# Interface substitutions in a minibinder against a BAX-like apoptosis regulator

The target was a BAX-like apoptosis regulator from Clupeocephala, possibly one domain of it: MLNDSTLQPTQEVFMKVAREIFSDGKFNWGRVVALFYFACRLVIKAIITKIPDIIRTIINWTMSYIQEHVITWIREQGGWEGIRSYFGTPTWQTIGVFLAGVLTTVVVIRKM

The starting design was a 79-residue minibinder: PPPFEQDFLNFFLNLFATVIAAAIIEEVKKKGKGGKKKKKKKKKIKKILKLSIKAQLAAISGDQKTYDKALDELIKILN

In silico complex, binder last:
């Protein structure tokens, strides 16, 4: 239950959601995006609820998960070439700026 | 040159810096809807933007120490 208002961000909660996103042990770009989106939602919640000390921890959990579990799959997809094939853009930096812009817009709209 | 794995990880740090700055700016805008606080709010937003740029550049270059310092400063603005 990702929308439970009483849910506090803990390592156990983060790992449970990550495990659910990758529940069959298979990876795809949609699931990688979903993991990052979930992490961003936790960070935004920490800012809104004034518990900012957890933000660094959320970032660390996300980065460690990607490094330990996702990186191998991304390498098998051809690294940057795999990203380009899926998103159809020439560089990962372009994709990142677009995603950051989308997330910023979502945050702004939700706060209106 | 850093290996692919490090470049990919640094990219996500860059994205986190952007999201954090945007969220903090929105919290600053939400508070201080008074004429007196408008000048303080603008000063805070400028500081958040400067710190965001610092964190994003640190992430791209793999400078974790600078990234962490900028992140600490961003978090401090909330308090």
């Amino acid at each position: 239950m990702l929308n439970d208002s009483t849910l506090q961000p803990t390592q156990e909660v983060f790992m449970k959601v990550a495990r659910e996103i990758f529940s069959d042990g298979k990876f795809n770009w949609g699931r990688v995006v979903a993991l990052f989106y979930f992490a961003c939602r936790l960070v935004i919640k920490a800012i809104i609820t004034k518990i900012p000390d957890i933000i660094r921890t959320i970032i660390n959990w996300t980065m460690s998960y990607i490094q330990e579990h996702v990186i191998t799959w991304i390498r098998e997809q051809g690294g940057w070439e795999g990203i380009r094939s899926y998103f159809g853009t020439p560089t990962w930096q372009t994709i990142g700026v677009f995603l950051a812009g989308v997330l910023t817009t979502v945050v702004v709209i939700r706060k209106m | 040159p850093p290996p692919f794995e490090q470049d990919f990880l640094n990219f996500f740090l860059n994205l986190f810096a952007t999201v954090i700055a945007a969220a903090i700016i929105e919290e600053v805008k939400k508070k201080g809807k008074g004429g007196k606080k408008k000048k303080k709010k603008k000063k805070k937003i400028k500081k958040i933007l400067k710190l965001s740029i610092k964190a994003q550049l640190a992430a791209i270059s793999g400078d974790q120490k600078t990234y962490d310092k900028a992140l600490d400063e961003l978090i401090k603005i909330l308090n």

The site was a largely hydrophobic, helical surface running from target W80 past M63 and F36 to I47, with charges at K50, R56 and R75. The binder's first helix lay along it, and its third helix met target P52, I55 and R56. All structures, and all effects on binding, were computed predictions rather than measurements.

Each variant was built on the running best, initially the starting design. Below, substituted positions belong to the binder, and the residues they touch belong to the target.

## 1. Positions 5, 9 and 11

The substitutions were E to K at position 5, L to P at 9 and F to M at 11. E5 had formed a salt bridge with R75, L9 had touched M63, and F11 had met W92. The variant came out far behind in the prediction, with no reliable placement. Proline probably disrupted the helix, and lysine may have repelled R75.

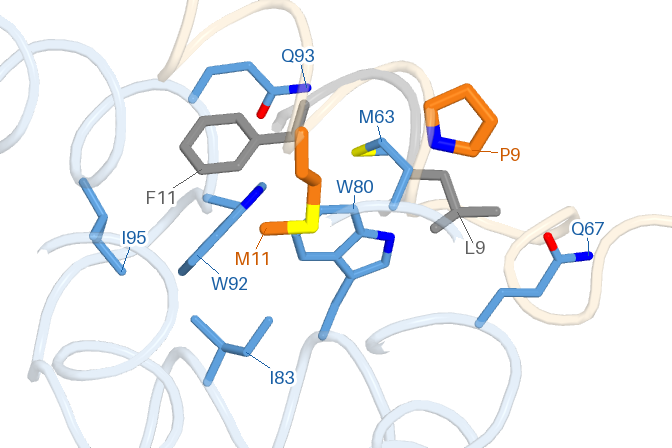
Proline 9 and methionine 11 overlaid on the earlier pose near target M63 and W92, with old side chains gray, new ones orange and target residues blue. Throughout, dashed lines are the polar contacts of just the one model drawn; a bond that most other predictions lack is treated as absent in the text.

## 2. Positions 23, 75 and 78

A to S at position 23, I to K at 75 and L to R at 78 altered residues that together covered I47, P52 and I55. The prediction put this variant far behind. Its pose was uncertain, plausibly because polar and charged groups now faced a hydrophobic patch.

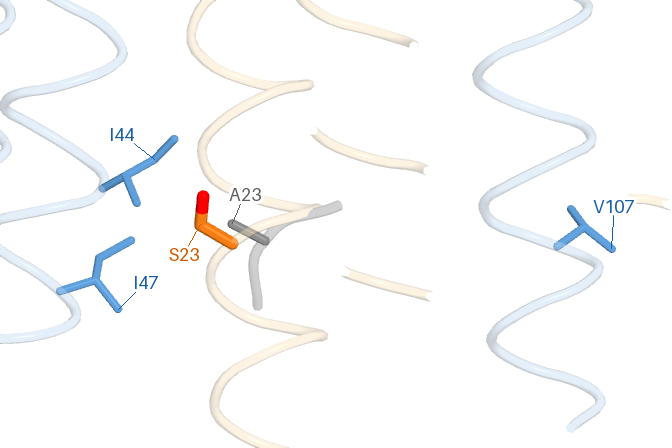
A to S at position 23, with target I44 and I47.

## 3. Positions 8, 27, 30 and 72

This variant combined F to I at position 8, E to I at 27, K to Y at 30 and D to Q at 72. F8 had nestled among W29, W80 and their neighbors, E27 and D72 had paired with K50 and R56, and K30 had no steady partner. It came out about level. Isoleucine 8 kept I71, I74 and W80, while both salt bridges vanished, suggesting neither was essential.

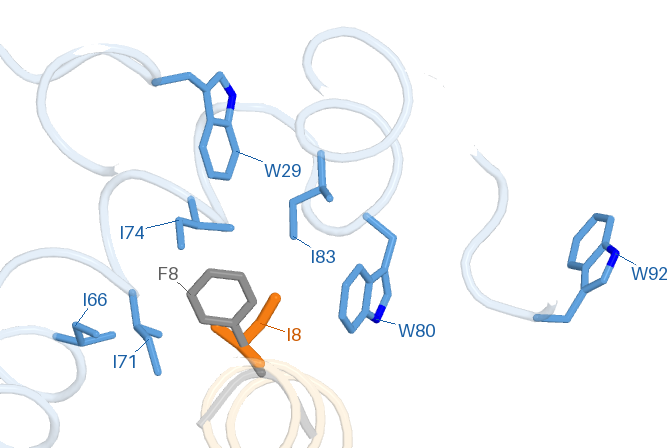
F to I at position 8, with target W29, I71, I74 and W80.

## 4. Positions 4, 5, 15 and 27

F to Q at position 4 and E to Q at 5 accompanied L to N at 15 and E to L at 27. The originals had touched W80, R75, F36 and I48, respectively. The design fell far behind and could not be placed confidently. Losing the aromatic ring and the neighboring salt bridge may have loosened the start of the helix.

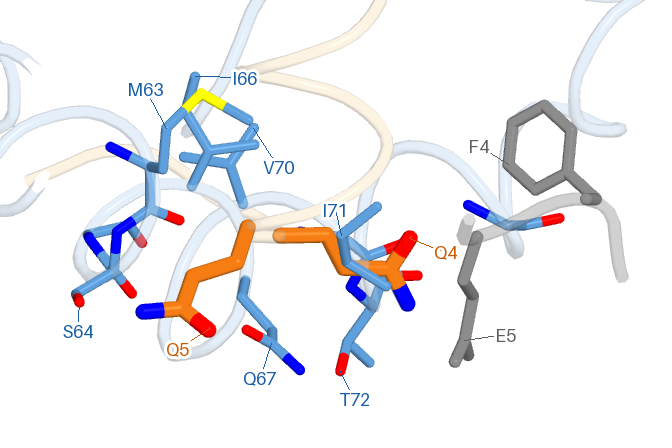
Glutamines 4 and 5 overlaid on the earlier pose near target I71 and R75.

## 5. Positions 5, 16, 22 and 75

Next came E to D at position 5, F to L at 16, A to V at 22 and I to V at 75. E5 had reached R75, F16 had sat between F36 and I59, and I75 had met P52; A22 lacked a steady contact. This variant finished far behind. No dependable pose emerged, perhaps because three contacting side chains shrank at once.

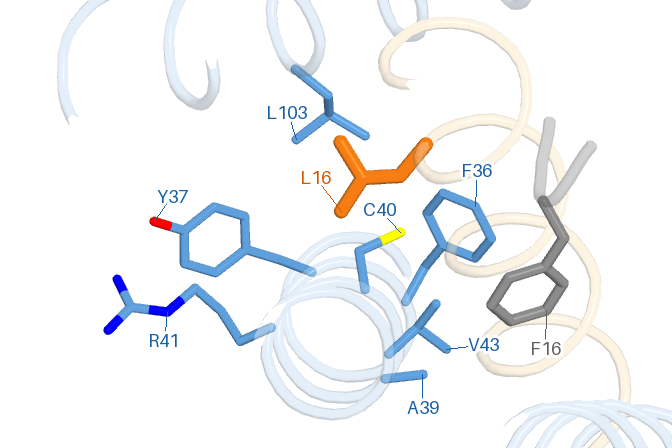
F to L at position 16, overlaid on the earlier pose near target F36 and A39.

## 6. Positions 13, 15 and 68

L to M at position 13, L to A at 15 and D to L at 68 replaced partners of M63, F36 and R56, respectively. The prediction was essentially unchanged. Methionine added I59, alanine retained F36, and leucine lay against R56 without a salt bridge, so new packing may have offset the losses.

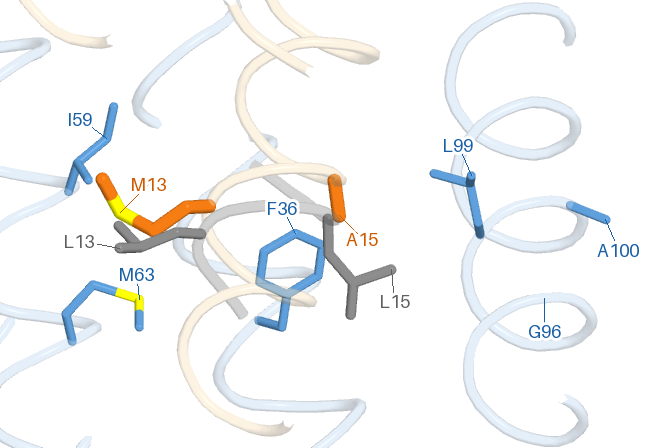
Alanine 15 and methionine 13 replacing leucines, with target F36, I59 and M63.

## 7. Positions 20, 27 and 75

The substitutions were I to Y at position 20, E to V at 27 and I to A at 75. Both isoleucines had touched I55, and E27 had paired with K50. The variant trailed by a wide margin, without a settled pose. Tyrosine may have crowded the shared patch while alanine left a gap.

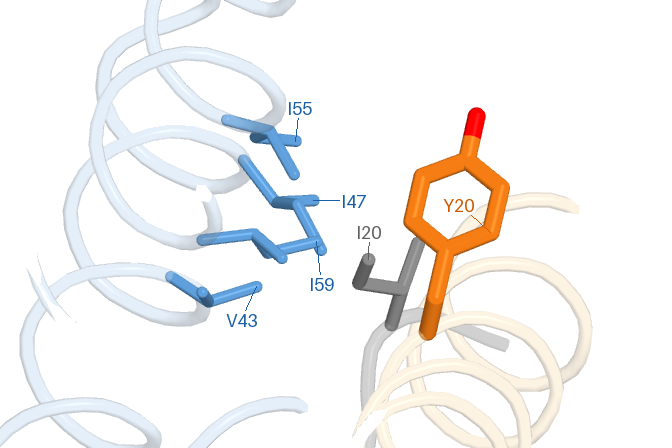
I to Y at position 20, with target V43, I47 and I55.

## 8. Positions 19, 20 and 72

V to N at position 19, I to V at 20 and D to K at 72 changed residues facing I44, V43 and R56, respectively. The result lay far behind the running best. Placement was unreliable, possibly because hydrophobic coverage shrank and lysine brought a like charge toward R56.

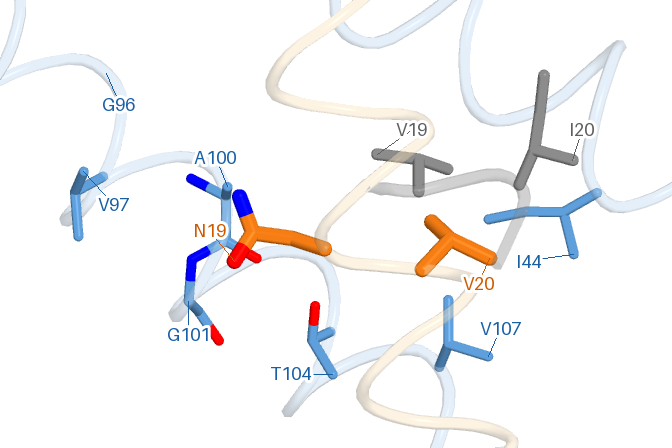
Valine 20 and asparagine 19 overlaid on the earlier pose near target I44 and A100.

## 9. Positions 9, 67, 68 and 72

L to Q at position 9 came with Y to F at 67 and D to E at both 68 and 72. L9 had contacted M63, I66 and Q67, Y67 had grazed I59, and both aspartates had paired with R56. The variant came out behind. Glutamine hydrogen-bonded to Q67 but lost I66, and only position 68 kept its salt bridge; the new bond apparently did not compensate.

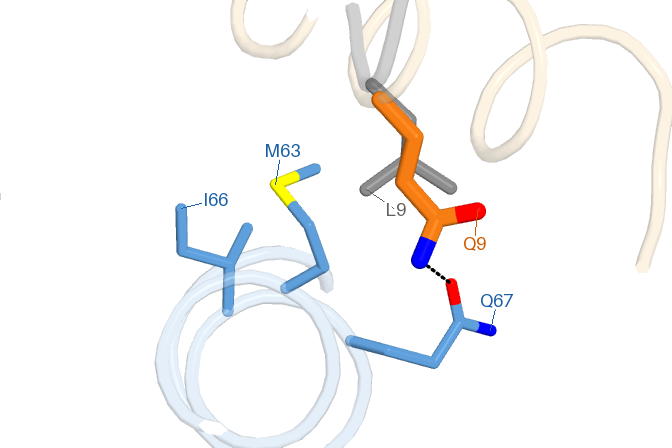
L to Q at position 9, with target M63, I66 and Q67.

## 10. Positions 7, 12, 13 and 75

This variant carried D to S at position 7, F to L at 12, L to N at 13 and I to L at 75. The originals had rested against W80, F36, M63 and P52, respectively. It came out ahead in the prediction and became the running best, carrying all four substitutions forward. Serine gained a hydrogen bond to W80, both new leucines kept their predecessors' partners, and asparagine only brushed I59 and M63. The hydrogen bond or an easier fit at position 12 may have helped, but neither was isolated.

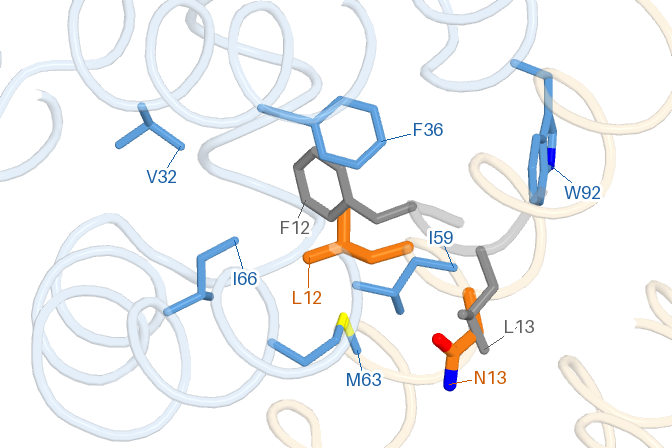
F to L at position 12 and L to N at 13, with target F36, M63 and I66.

## 11. Positions 5, 9, 12 and 13

E to I at position 5 and L to A at 9 joined L to F at 12 and N to K at 13. E5 had paired with R75, while the others had bordered M63. The design dropped far behind. Its pose shifted and positions 5 and 9 kept only glancing contacts, suggesting that they had helped seat the helix.

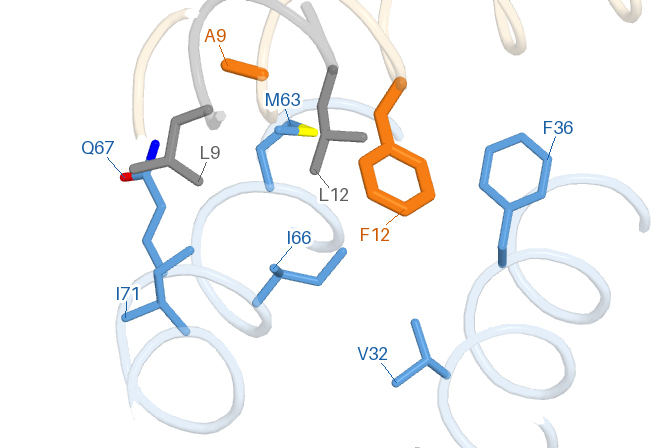
Phenylalanine 12 and alanine 9 replacing leucines, with target F36, M63 and Q67.

## 12. Positions 7, 12 and 13

S to D at position 7, L to F at 12 and N to L at 13 restored starting residues. S7 had hydrogen-bonded to W80, L12 had touched F36, and N13 had skimmed M63. The reversal came out behind. The hydrogen bond disappeared, although several original packing contacts returned. Since leucine 75 remained, it evidently could not supply the whole earlier gain.

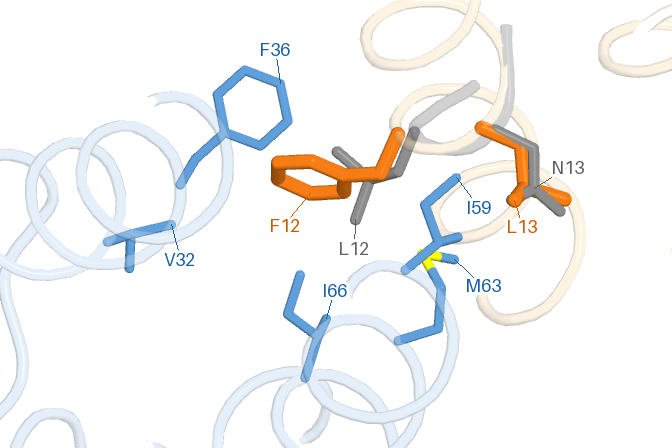
L to F at position 12 and N to L at 13, with target F36 and M63.

## 13. Positions 5, 15 and 23

E to V at position 5, L to F at 15 and A to L at 23 replaced partners of R75, F36 and I47, respectively. The prediction placed the variant far behind. Valine lost the salt bridge, phenylalanine met C40 instead of F36, and leucine added I44. The larger residues may have displaced the helix, since binder L9 and F16 also lost contacts.

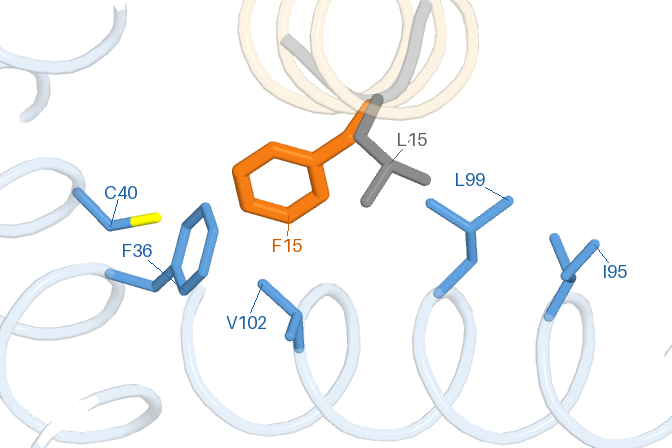
L to F at position 15, with target F36, C40 and I95.

## 14. Positions 11, 68 and 75

The substitutions were F to L at position 11, D to E at 68 and L to I at 75, whose original partners included W80, R56 and P52, respectively. The variant roughly tied with the running best and was not retained. Those contacts all survived, as might be expected of chemically similar replacements.

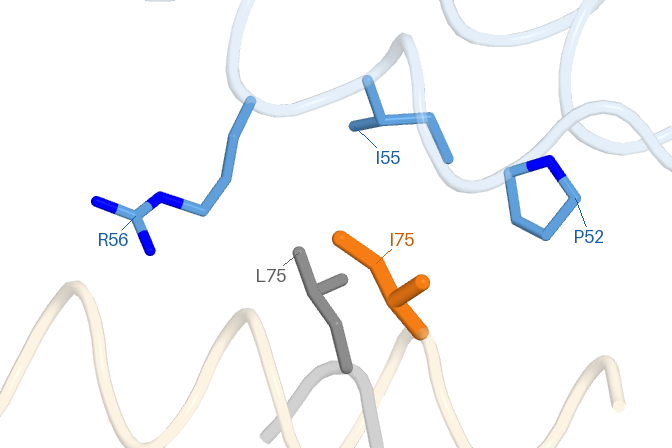
L to I at position 75, with target P52, I55 and R56.

## 15. Positions 16, 23 and 78

F to Y at position 16 accompanied A to I at 23 and L to M at 78. F16 had occupied a pocket including F36, A39 and C40, while A23 and L78 had shared I47. This design finished behind. Tyrosine hydrogen-bonded to T62 but lost A39 and C40, isoleucine added I44 and V106, and methionine lost K50. Extra bulk may have disturbed a close fit.

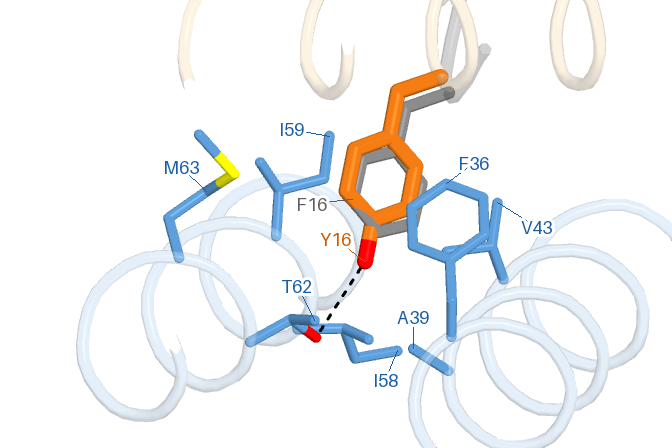
F to Y at position 16, with target F36, A39 and T62.

## 16. Positions 20, 24, 31 and 67

This variant combined I to G at position 20, I to L at 24, K to Q at 31 and Y to A at 67. Both isoleucines had covered I47, K31 had lain near K50, and Y67 had no steady partner. It came out far behind, with its placement unresolved. Glycine probably left a cavity and weakened the helix.

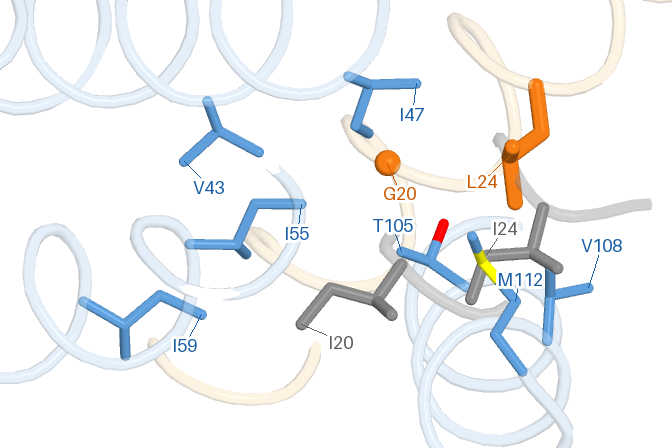
Glycine 20 and leucine 24 replacing isoleucines, with target V43, I47 and I55.

## 17. Positions 9, 72 and 78

L to V at position 9, D to Y at 72 and L to Y at 78 altered contacts with I71, R56 and P52, respectively. The variant landed far behind. Valine lost I71, tyrosine 72 replaced the salt bridge with packing, and tyrosine 78 left P52 while hydrogen-bonding to the I47 backbone. The leucines seemingly fitted these surfaces better.

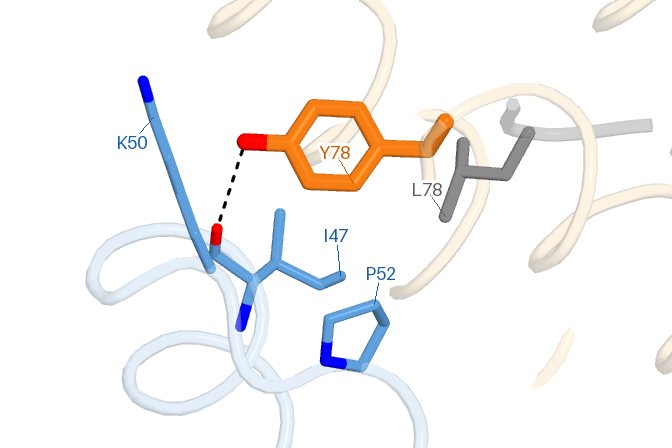
L to Y at position 78, with target I47, K50 and P52.

## 18. Positions 7, 30 and 71

S to A at position 7, K to T at 30 and L to V at 71 changed residues touching W80, R110 and R56, respectively. In the prediction, this variant fell behind. Threonine hydrogen-bonded to R110, but alanine and valine made no steady contacts, losses that probably outweighed the gain.

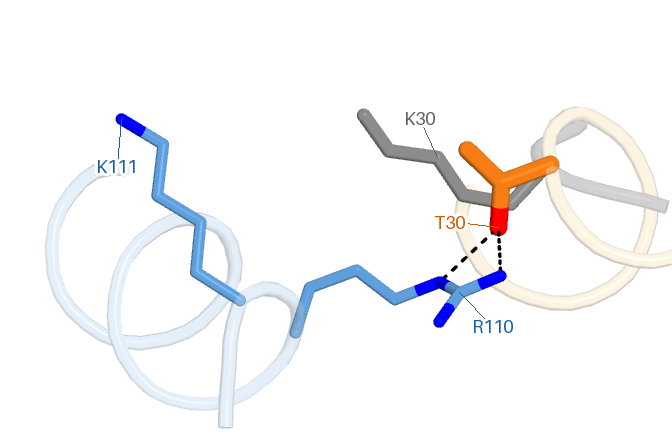
K to T at position 30, with target R110 and K111.

## 19. Positions 15, 27 and 68

The substitutions were L to Q at position 15, E to Q at 27 and D to N at 68. L15 had touched F36 and I95, while E27 and D68 had formed salt bridges with K50 and R56. The variant came out ahead, and all three were kept. Glutamine 15 retained F36, glutamine 27 lay against I48, and asparagine hydrogen-bonded to R56. In the binder's second helix, I45 gained target M112, and L49 and I53 gained target T105. This broader interface may explain the advance, though no single substitution could be credited.

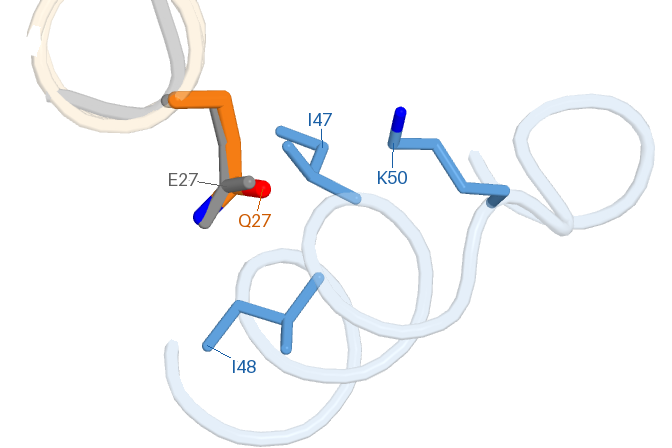
E to Q at position 27 near target I47, I48 and K50, with the old binder overlaid on the new pose.

## The resulting design and the target's preferences

Variant 19 was the overall best, far ahead of the start in the prediction: PPPFEQSFLNFLNNQFATVIAAAIIEQVKKKGKGGKKKKKKKKKIKKILKLSIKAQLAAISGDQKTYNKALDELLKILN

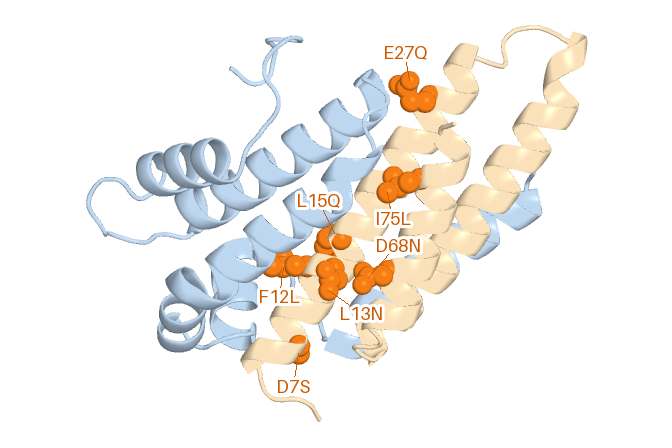
The final complex, with the target pale blue, the binder pale orange and side chains differing from the start as orange spheres.

Because substitutions came in groups, preferences at single positions remain inferences. The predictions favored a hydrophobic face on the binder's first helix: F4 and F8 by target W80, L9 and L12 by M63, F16 in the F36 pocket, and V19, I20 and a small A23 along V43 to I47. Binder position 75 accepted leucine or isoleucine against target P52, while 78 favored leucine. In the best design, binder L49, I53, L57 and I60 added nonpolar packing along the target's last helix.

Among polar contacts, the predictions favored binder E5 opposite target R75 and S7 beside W80. Neutral amides suited binder positions 15, 27 and 68, and the salt bridges to target K50 and R56 appeared individually dispensable. The predictions argued against proline or glycine within the first helix, replacing E5 or L9, resizing positions 16 and 20, enlarging 23, and placing positive charge at binder positions 72, 75 or 78.